# Designing a minibinder against a putative acetyltransferase

The target is a putative acetyltransferase from Pseudomonadota.

Target sequence: MTAPGIGHWVETNPSDFDDWDALLQLLGDCFAGMEGRIDPPSSLNHLTAADLARKSETGDLFLMRITGRPVACAFGLATPACYHVGKLAVAAPQRGQGMAREILDAAARAAGSHGLTCLEVQTRVELRENHRLFRRLGFSLVAGTSHAGHSRARSLTFRRAL

Starting binder sequence: MLKDSEVQMRIIVESKEGKFLFERSYTGILYYKINGKIGKVPLSNDELLEFVESLNDLEEEGKLKWYIAN

The two are predicted to dock like this:
Amino acid sequence: MTAPGIGHWVETNPSDFDDWDALLQLLGDCFAGMEGRIDPPSSLNHLTAADLARKSETGDLFLMRITGRPVACAFGLATPACYHVGKLAVAAPQRGQGMAREILDAAARAAGSHGLTCLEVQTRVELRENHRLFRRLGFSLVAGTSHAGHSRARSLTFRRAL
Amino acid sequence: MLKDSEVQMRIIVESKEGKFLFERSYTGILYYKINGKIGKVPLSNDELLEFVESLNDLEEEGKLKWYIAN
């Protein structure tokens, strides 16, 4: 085995990570382009560092770091039907290097540890780049929903069998 | 057209020309009613996605409204 490469090793629930402000910055930077493209706005606008810390305690955190700095992440949550992956983000300079695939592969292993047989992601209908990404990563459209109280708040659910 | 248990996704389209119902079955068939006639066509998951993306484009252009009616 060659020396581990920086940015290509997914850490699952790293016990030494506590820089939730840096993680919040990563998410904010990655999702900044959604403003004005969705209605109603993403709940990300009200997200705090404390929220992220709590989310890591109730589910799984998948993290990639370069020189200690977060460059990619996702949050996993086992549900009765499927393993849900949310807040998948890769910093702009690191895109195109397979990090989303590596994070989802780590999520697949975590899903297996929970006895689950699929991964699930959900994204807004307006965000076509996400639809294309998930199709490239082996996901298929399985459902759509409208959010309560917001007739134009439409989301698509994609699943990948393990 | 379909029983609720058979429908994977139900889509309603509203335009100046009327209200149209589309129902995609779990077996990969899109059922629709236009001008009183009921039609059906095989529609893969990728094609369903493309259909939904096209509806969103037309809505952004102000040509229709659409929603998912589950």
């Amino acid at each position: 085995m060659t020396a581990p490469g920086i940015g290509h090793w997914v850490e699952t629930n790293p016990s030494d990570f506590d820089d939730w402000d840096a993680l919040l910055q990563l998410l904010g930077d990655c999702f900044a382009g959604m403003e004005g493209r969705i209605d109603p706005p993403s709940s990300l606008n009200h997200l705090t560092a404390a929220d992220l810390a709590r989310k890591s305690e109730t589910g799984d955190l998948f993290l990639m770091r370069i020189t200690g700095r977060p460059v990619a992440c996702a949050f996993g949550l086992a549900t009765p039907a499927c393993y849900h992956v949310g807040k998948l983000a890769v910093a702009a300079p690191q895109r195109g290097q397979g990090m989303a695939r590596e994070i989802l592969d780590a999520a697949a292993r975590a899903a297996g540890s929970h006895g689950l047989t699929c991964l699930e992601v959900q994204t807004r209908v307006e965000l076509r780049e996400n639809h294309r990404l998930f199709r490239r990563l082996g996901f298929s459209l399985v459902a759509g929903t409208s959010h309560a109280g917001h007739s134009r708040a439409r989301s698509l659910t994609f699943r990948r069998a393990l | 057209m379909l029983k609720d248990s058979e429908v994977q996704m139900r889509i309603i389209v509203e335009s100046k020309e009327g209200k149209f119902l589309f129902e995609r079955s779990y077996t990969g068939i899109l059922y629709y009613k236009i001008n009183g006639k009921i039609g059906k066509v095989p529609l893969s998951n990728d094609e369903l996605l493309e259909f939904v993306e096209s509806l969103n484009d037309l809505e952004e252009e102000g040509k229709l409204k659409w929603y998912i009616a589950n």

Every structure here is computed, and every statement about binding is drawn from those models rather than from measurement.

## Step 1: E60->Y

The binder's E60, in its helix, only grazes the target's E126. What does tyrosine do here?

The mutation is predicted to be neutral, so the starting design remains the parent sequence. Y60 makes no lasting target contact, suggesting that little is at stake here.

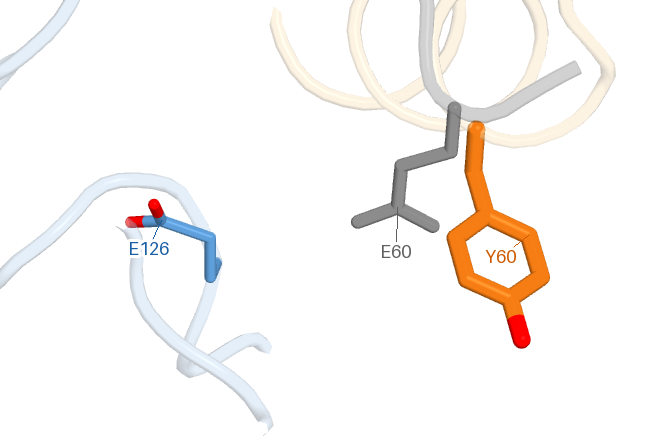
E60->Y near the target's E126, with the old side chain gray, the new one orange and target residues blue. Dashes in these pictures mark polar contacts in a single prediction; only those that persist from model to model count as bonds in the text.

## Step 2: N56->H

N56, also in the binder's helix, rests against the target's V125. How does histidine compare?

It ranks better and enters the parent sequence. H56 lies against the target's E126, and its larger, polar ring may suit that acidic neighbor.

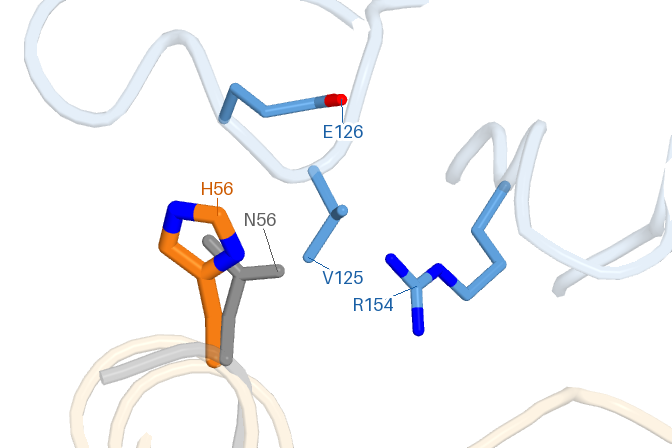
N56->H with the target's V125, E126 and R154.

## Step 3: E59->I and N70->Q

The binder's E59 forms salt bridges with the target's R152 and R154, while its terminal N70 skims G144 and T145. What follows from changing both?

The modelled interface deteriorates sharply, and both mutations are dropped. I59 only brushes R154, and Q70 hardly reaches T145. The lost charge pairing is the likelier cause, though neither mutation is tested alone.

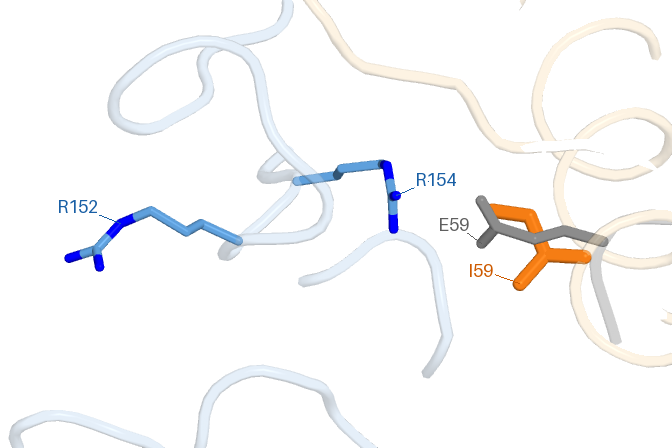
E59->I with the target's R152 and R154.

## Step 4: Q8->M and W66->Y

On the binder's first strand, Q8 touches the target's V142 and hydrogen-bonds to its backbone. On the fifth, W66 contacts V125 and R154, bonding to the latter through the backbone. Do the replacements matter?

The variant ranks about level, and the parent sequence stays. M8 trades the hydrogen bond for contact with L141. Y66 keeps R154 but releases V125, which the binder's V52 and H56 now touch. Gains and losses may cancel.

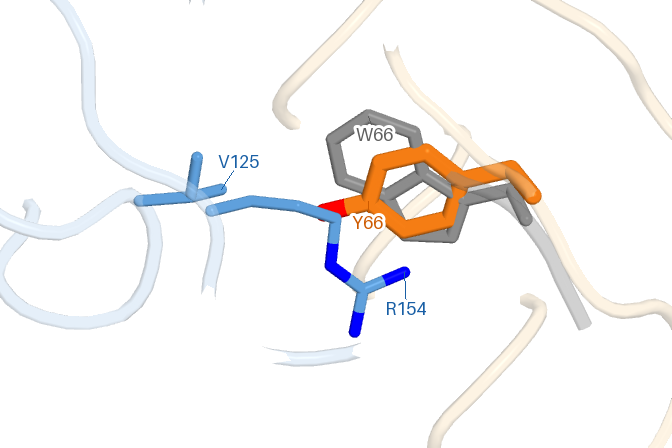
W66->Y with the target's V125 and R154.

## Step 5: M9->F, L48->V and I68->V

The binder's M9 and L48 both meet the target's L141, and M9 also reaches A143. Its I68 lies along G144, T145 and R154, with a backbone hydrogen bond to S146. How does this trio of mutations fare?

It scores far below the parent sequence and is discarded. F9 shifts to V142, V48 scarcely reaches L141, and V68 retains only G144. Thinner cover over the target's strands probably contributes.

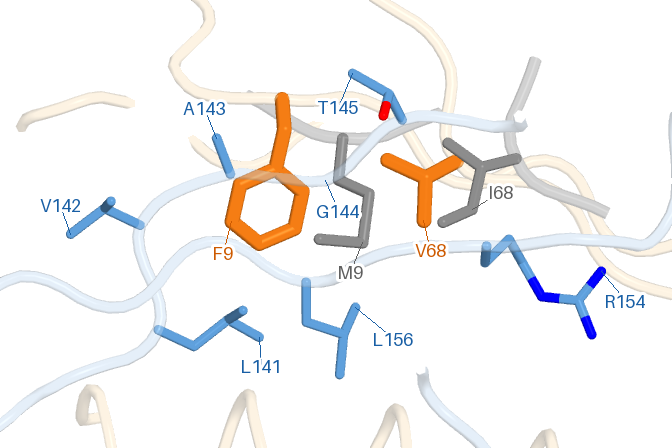
I68->V and M9->F with the target's L141 to T145, R154 and L156.

## Step 6: L49->V and I68->F

The binder's helical L49 sits against the target's H131, R135, L141 and F158, and I68 lies along the stretch from G144 to S146. What happens when one shrinks and the other grows?

The variant is predicted to bind more tightly and becomes the parent sequence. V49 keeps the same partners, while F68 holds the S146 backbone bond and exchanges R154 for L156. The binder's N45 gains a hydrogen bond to S140, and its E50 a salt bridge to R135. The ring may fill the surface better, but the credit belongs to the pair.

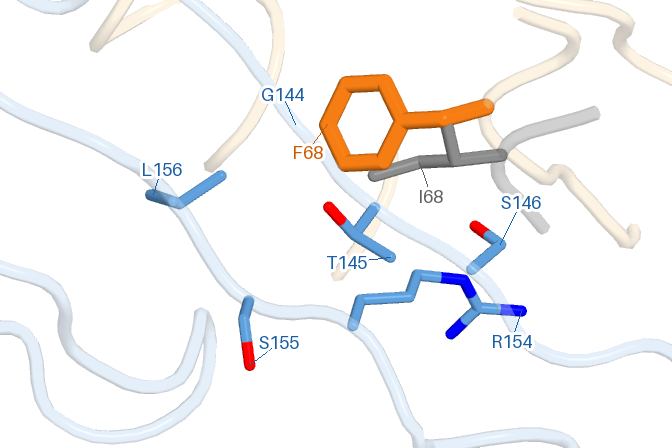
I68->F with the target's G144 to S146 and R154 to L156.

## Step 7: D46->Q, V52->M and E53->S

In the binder's helix, D46 forms a salt bridge with the target's R135, V52 touches L156, and E53 hydrogen-bonds with R128 and H131. What is the effect of replacing them together?

The design ranks far worse and is set aside. The model cannot place it reliably, so its contacts are unknown. Removing two acids opposite an arginine-rich helix is one plausible cause.

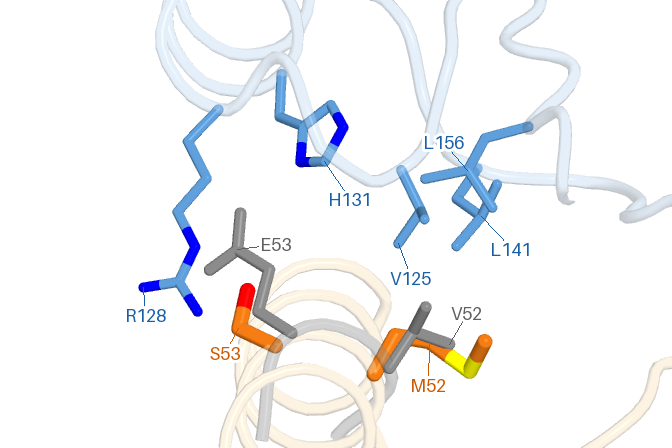
E53->S and V52->M, overlaid on the parent's pose, with the target's V125, R128, H131, L141 and L156.

## Step 8: N45->L, E50->D and F68->L

The binder's N45 hydrogen-bonds to the target's S140, E50 pairs with R135, and F68 covers G144, T145 and L156. How do leucines and a shorter acid serve?

They are predicted to be strongly deleterious together and are not kept. D50 preserves the salt bridge, but L45 loses its hydrogen bond, and L68 loses both L156 and the S146 backbone bond. The leucines therefore seem the likelier problem.

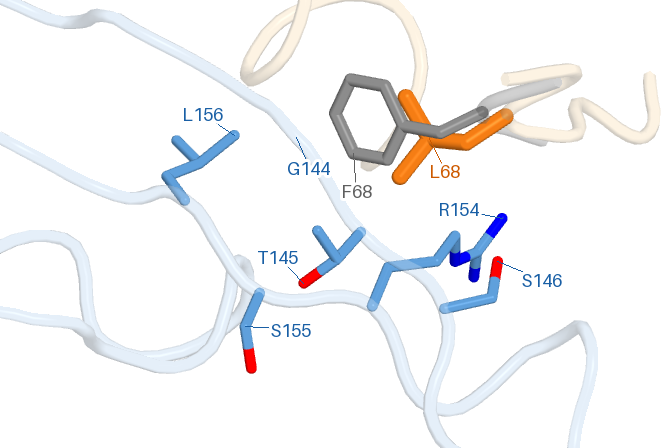
F68->L with the target's G144 to S146 and R154 to L156.

## Step 9: D46->N and Y67->I

The binder's D46 pairs with the target's R135, while Y67, on the fifth strand, just skirts S146 and R154. What do these mutations bring?

The result scores far below the parent sequence, which stands. No dependable binding arrangement emerges. N46 may give up the salt bridge without adding surface to compensate, although I67 could also be responsible.

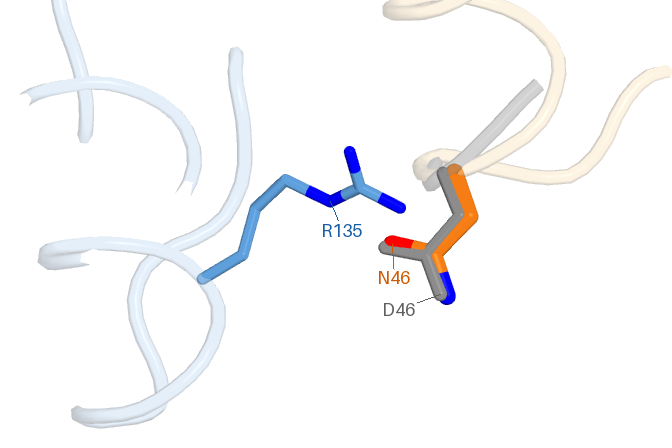
D46->N, overlaid on the parent's pose, with the target's R135.

## Step 10: H56->W and F68->H

The binder's H56 now touches the target's V125 and E126, and F68 covers G144, T145 and L156. How do different rings behave?

This pair ranks far worse and is rejected, with its placement on the target left uncertain. Tryptophan may crowd its site, or histidine may be too polar to replace phenylalanine.

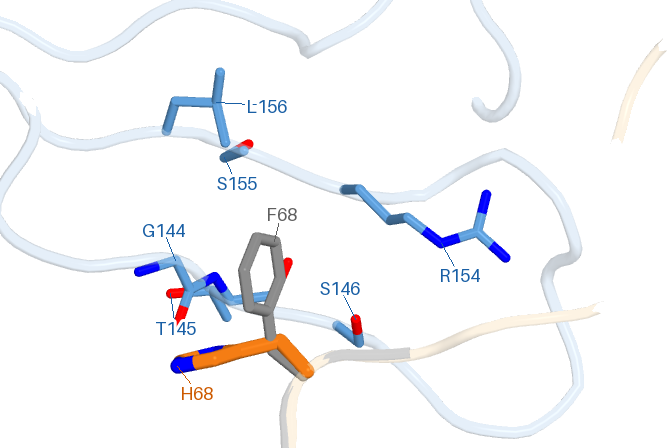
F68->H, overlaid on the parent's pose, with the target's G144 to S146 and R154 to L156.

## Step 11: E53->Y, E59->Y and Y67->R

The binder's E53 engages the target's R128 and H131, E59 pairs with R154, and Y67 lies at the fringe near S146. Where does this combination land?

It is predicted to bind more weakly and is not adopted. Y53 keeps its H131 hydrogen bond but loses the backbone bond with R128. Y59 touches R154 without a salt bridge, and R67 reaches S151. Removing acids and adding arginine probably suits this positive surface poorly.

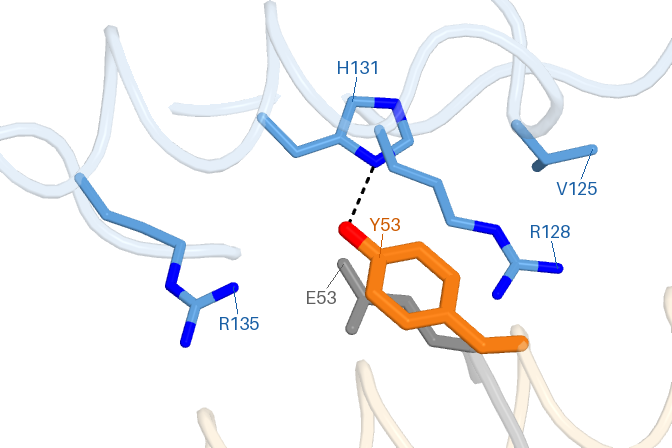
E53->Y with the target's V125, R128, H131 and R135.

## Step 12: Q8->M and E60->R

In the current parent sequence, Q8 rests on the target's V142, and E60 forms a salt bridge with R152. What comes of a methionine and a charge reversal?

The modelled interface improves, and both mutations carry forward. M8 touches L141 as well as V142, while R60 has no persistent partner. Extra hydrophobic contact may help, but M8 brought no net gain alongside Y66 in step 4, so the contacts do not fully explain this.

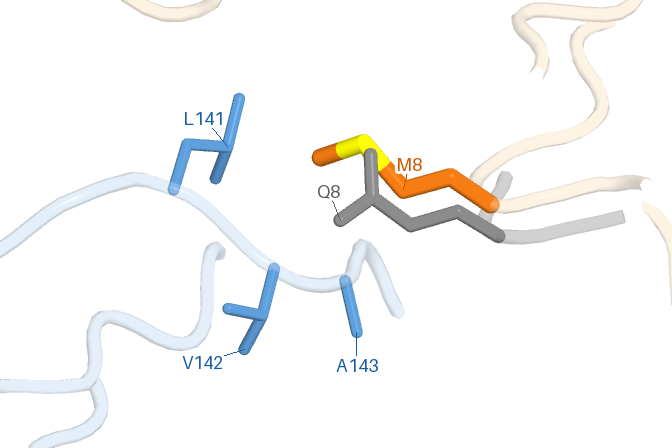
Q8->M with the target's L141, V142 and A143.

## Step 13: K33->L

K33, on the binder's third strand, has no regular contact with the target. Does leucine make a difference?

The ranking is essentially unchanged, and the parent sequence keeps K33. L33 also stays clear of the target, which probably explains the indifference.

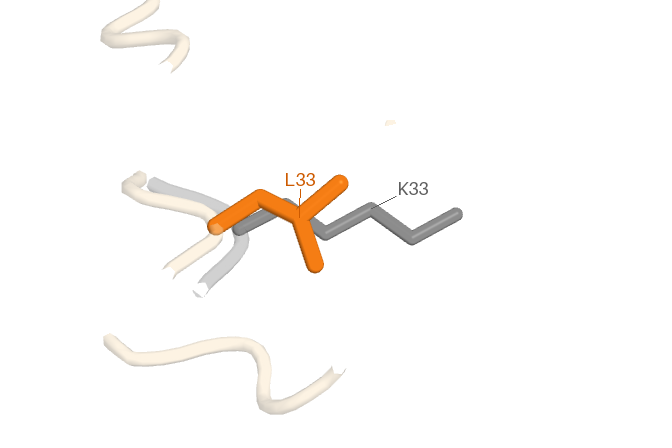
K33->L, with no target residue near enough to draw.

## Step 14: V49->L, W66->Y and F68->I

The binder's V49 meets the target's H131, L141 and F158, W66 meets V125 and R154, and F68 spans G144, T145, R154 and L156. What if step 6 is reversed and tyrosine added?

Predicted binding is much weaker, so the parent sequence stays. L49 exchanges L141 for R135, Y66 releases V125, and I68 loses L156. Since Y66 was tolerated in step 4, the reversals are the stronger suspects.

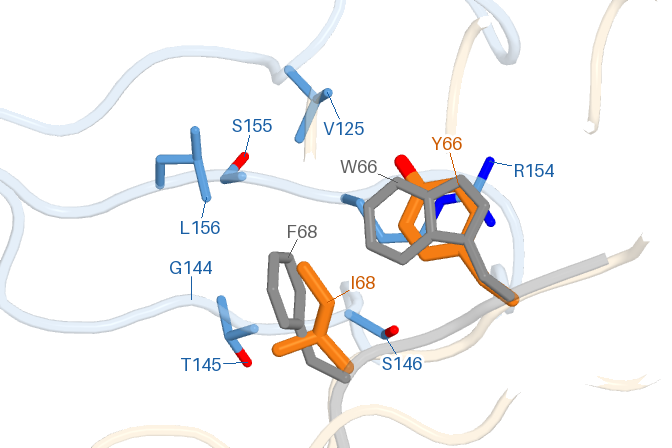
F68->I and W66->Y with the target's V125, G144 to S146 and R154 to L156.

## Step 15: F68->N

Besides covering the target's L156 and its neighbors, the binder's F68 makes a backbone hydrogen bond to S146. How does asparagine alone compare?

It ranks far worse and is discarded, and the model finds no trustworthy placement. Asparagine has the same backbone groups, so this isolated mutation suggests that the large hydrophobic side chain itself matters.

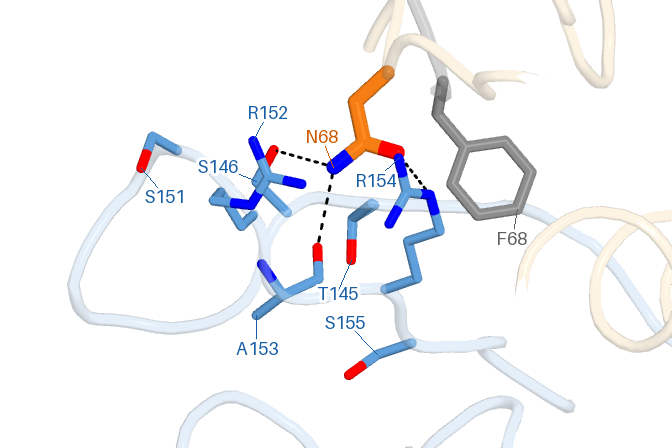
F68->N with the target's T145, S146 and S151 to S155.

## Step 16: E53->D and K65->R

The binder's E53 hydrogen-bonds with the target's R128 and H131, and its K65 sits against the similarly charged R152. What do two charge-preserving swaps do?

They score far below the parent sequence and are dropped. D53 keeps the hydrogen bonds and adds a salt bridge with R128, but lies less closely against H131, while R65 leaves R152. These contacts do not readily account for so large a fall.

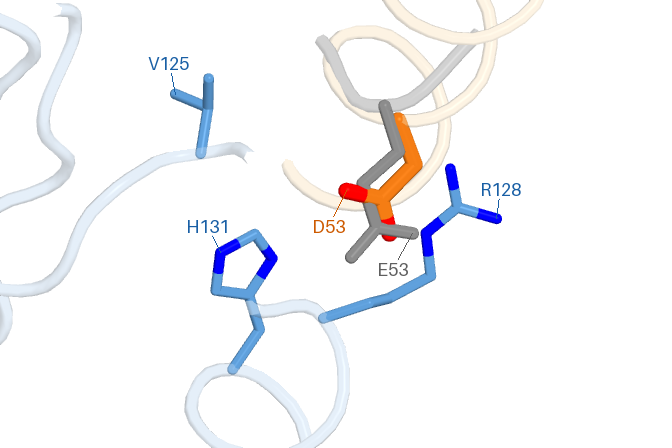
E53->D with the target's V125, R128 and H131.

## Step 17: M8->Y

The binder's M8 lies across the target's L141 and V142. What does an aromatic side chain do there?

The mutation is predicted to be deleterious, so M8 stays. Y8 contacts only V142, suggesting that flexible methionine reaches L141 more easily than a rigid ring.

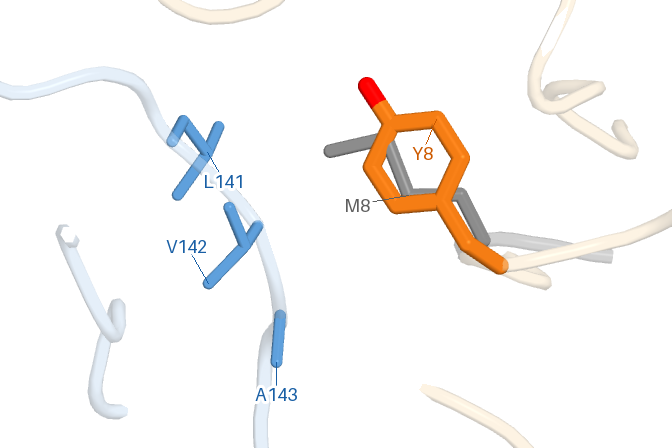
M8->Y with the target's L141, V142 and A143.

## Step 18: D46->W, L64->I and W66->Y

The binder's D46 pairs with the target's R135, its loop residue L64 has no steady partner, and W66 contacts V125 and R154. How does this set perform?

It ranks better, and all three mutations are kept. W46 lies against H131, R132 and R135, where a broad ring may stack with the arginines and offset the lost salt bridge. I64 stays off the target, and Y66 holds R154 while the binder's F68 picks up V125. W46 is the likeliest contributor, though it is not isolated.

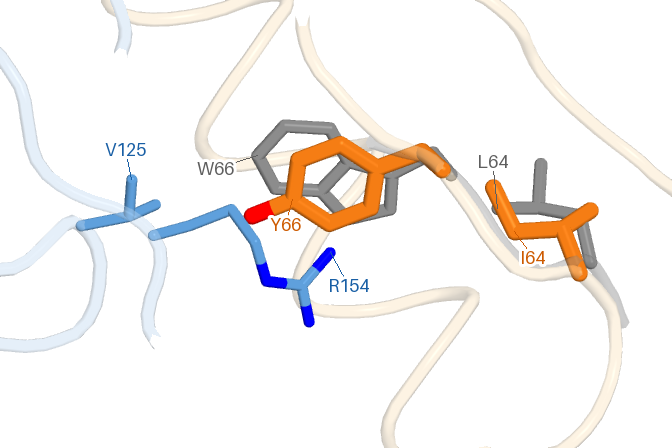
W66->Y and L64->I with the target's V125 and R154.

## The resulting design

The design from step 18 is the best overall, ranking far better than the start with a confidently modelled interface. It carries Q8->M, D46->W, L49->V, N56->H, E60->R, L64->I, W66->Y and I68->F.

Final binder sequence: MLKDSEVMMRIIVESKEGKFLFERSYTGILYYKINGKIGKVPLSNWELVEFVESLHDLEREGKIKYYFAN

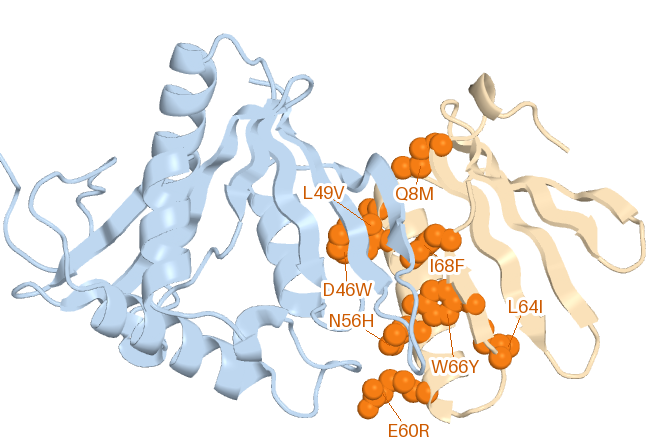
The final complex, with the target pale blue, the binder pale orange and side chains that differ from the start as orange spheres.

## What this target wants from a binder

The predictions favor hydrophobic cover on the target's strands. The clearest case is the binder's F68, which spans V125, G144, T145, R154 and L156 and bonds through its backbone to S146. Every design that replaces this phenylalanine ranks far worse. The binder's M8, M9, L48 and V49 surround the target's L141, and either tryptophan or tyrosine at binder position 66 maintains the backbone bond to R154.

Opposite the target's arginines, the models favor keeping the binder's acids: E53 by R128, H131 and R132, D57 by R128, and E59 by R154. Binder position 46 accommodates aspartate or a broad tryptophan against R135, and histidine at 56 suits the target's V125 and E126. Binder positions 33 and 60 appear tolerant.

The predictions argue against a small polar residue at binder position 68 and tyrosine at 8. With less certainty, because these mutations come only in groups, they also disfavor neutral amides at 46, shortening L48, and replacing E53 or E59.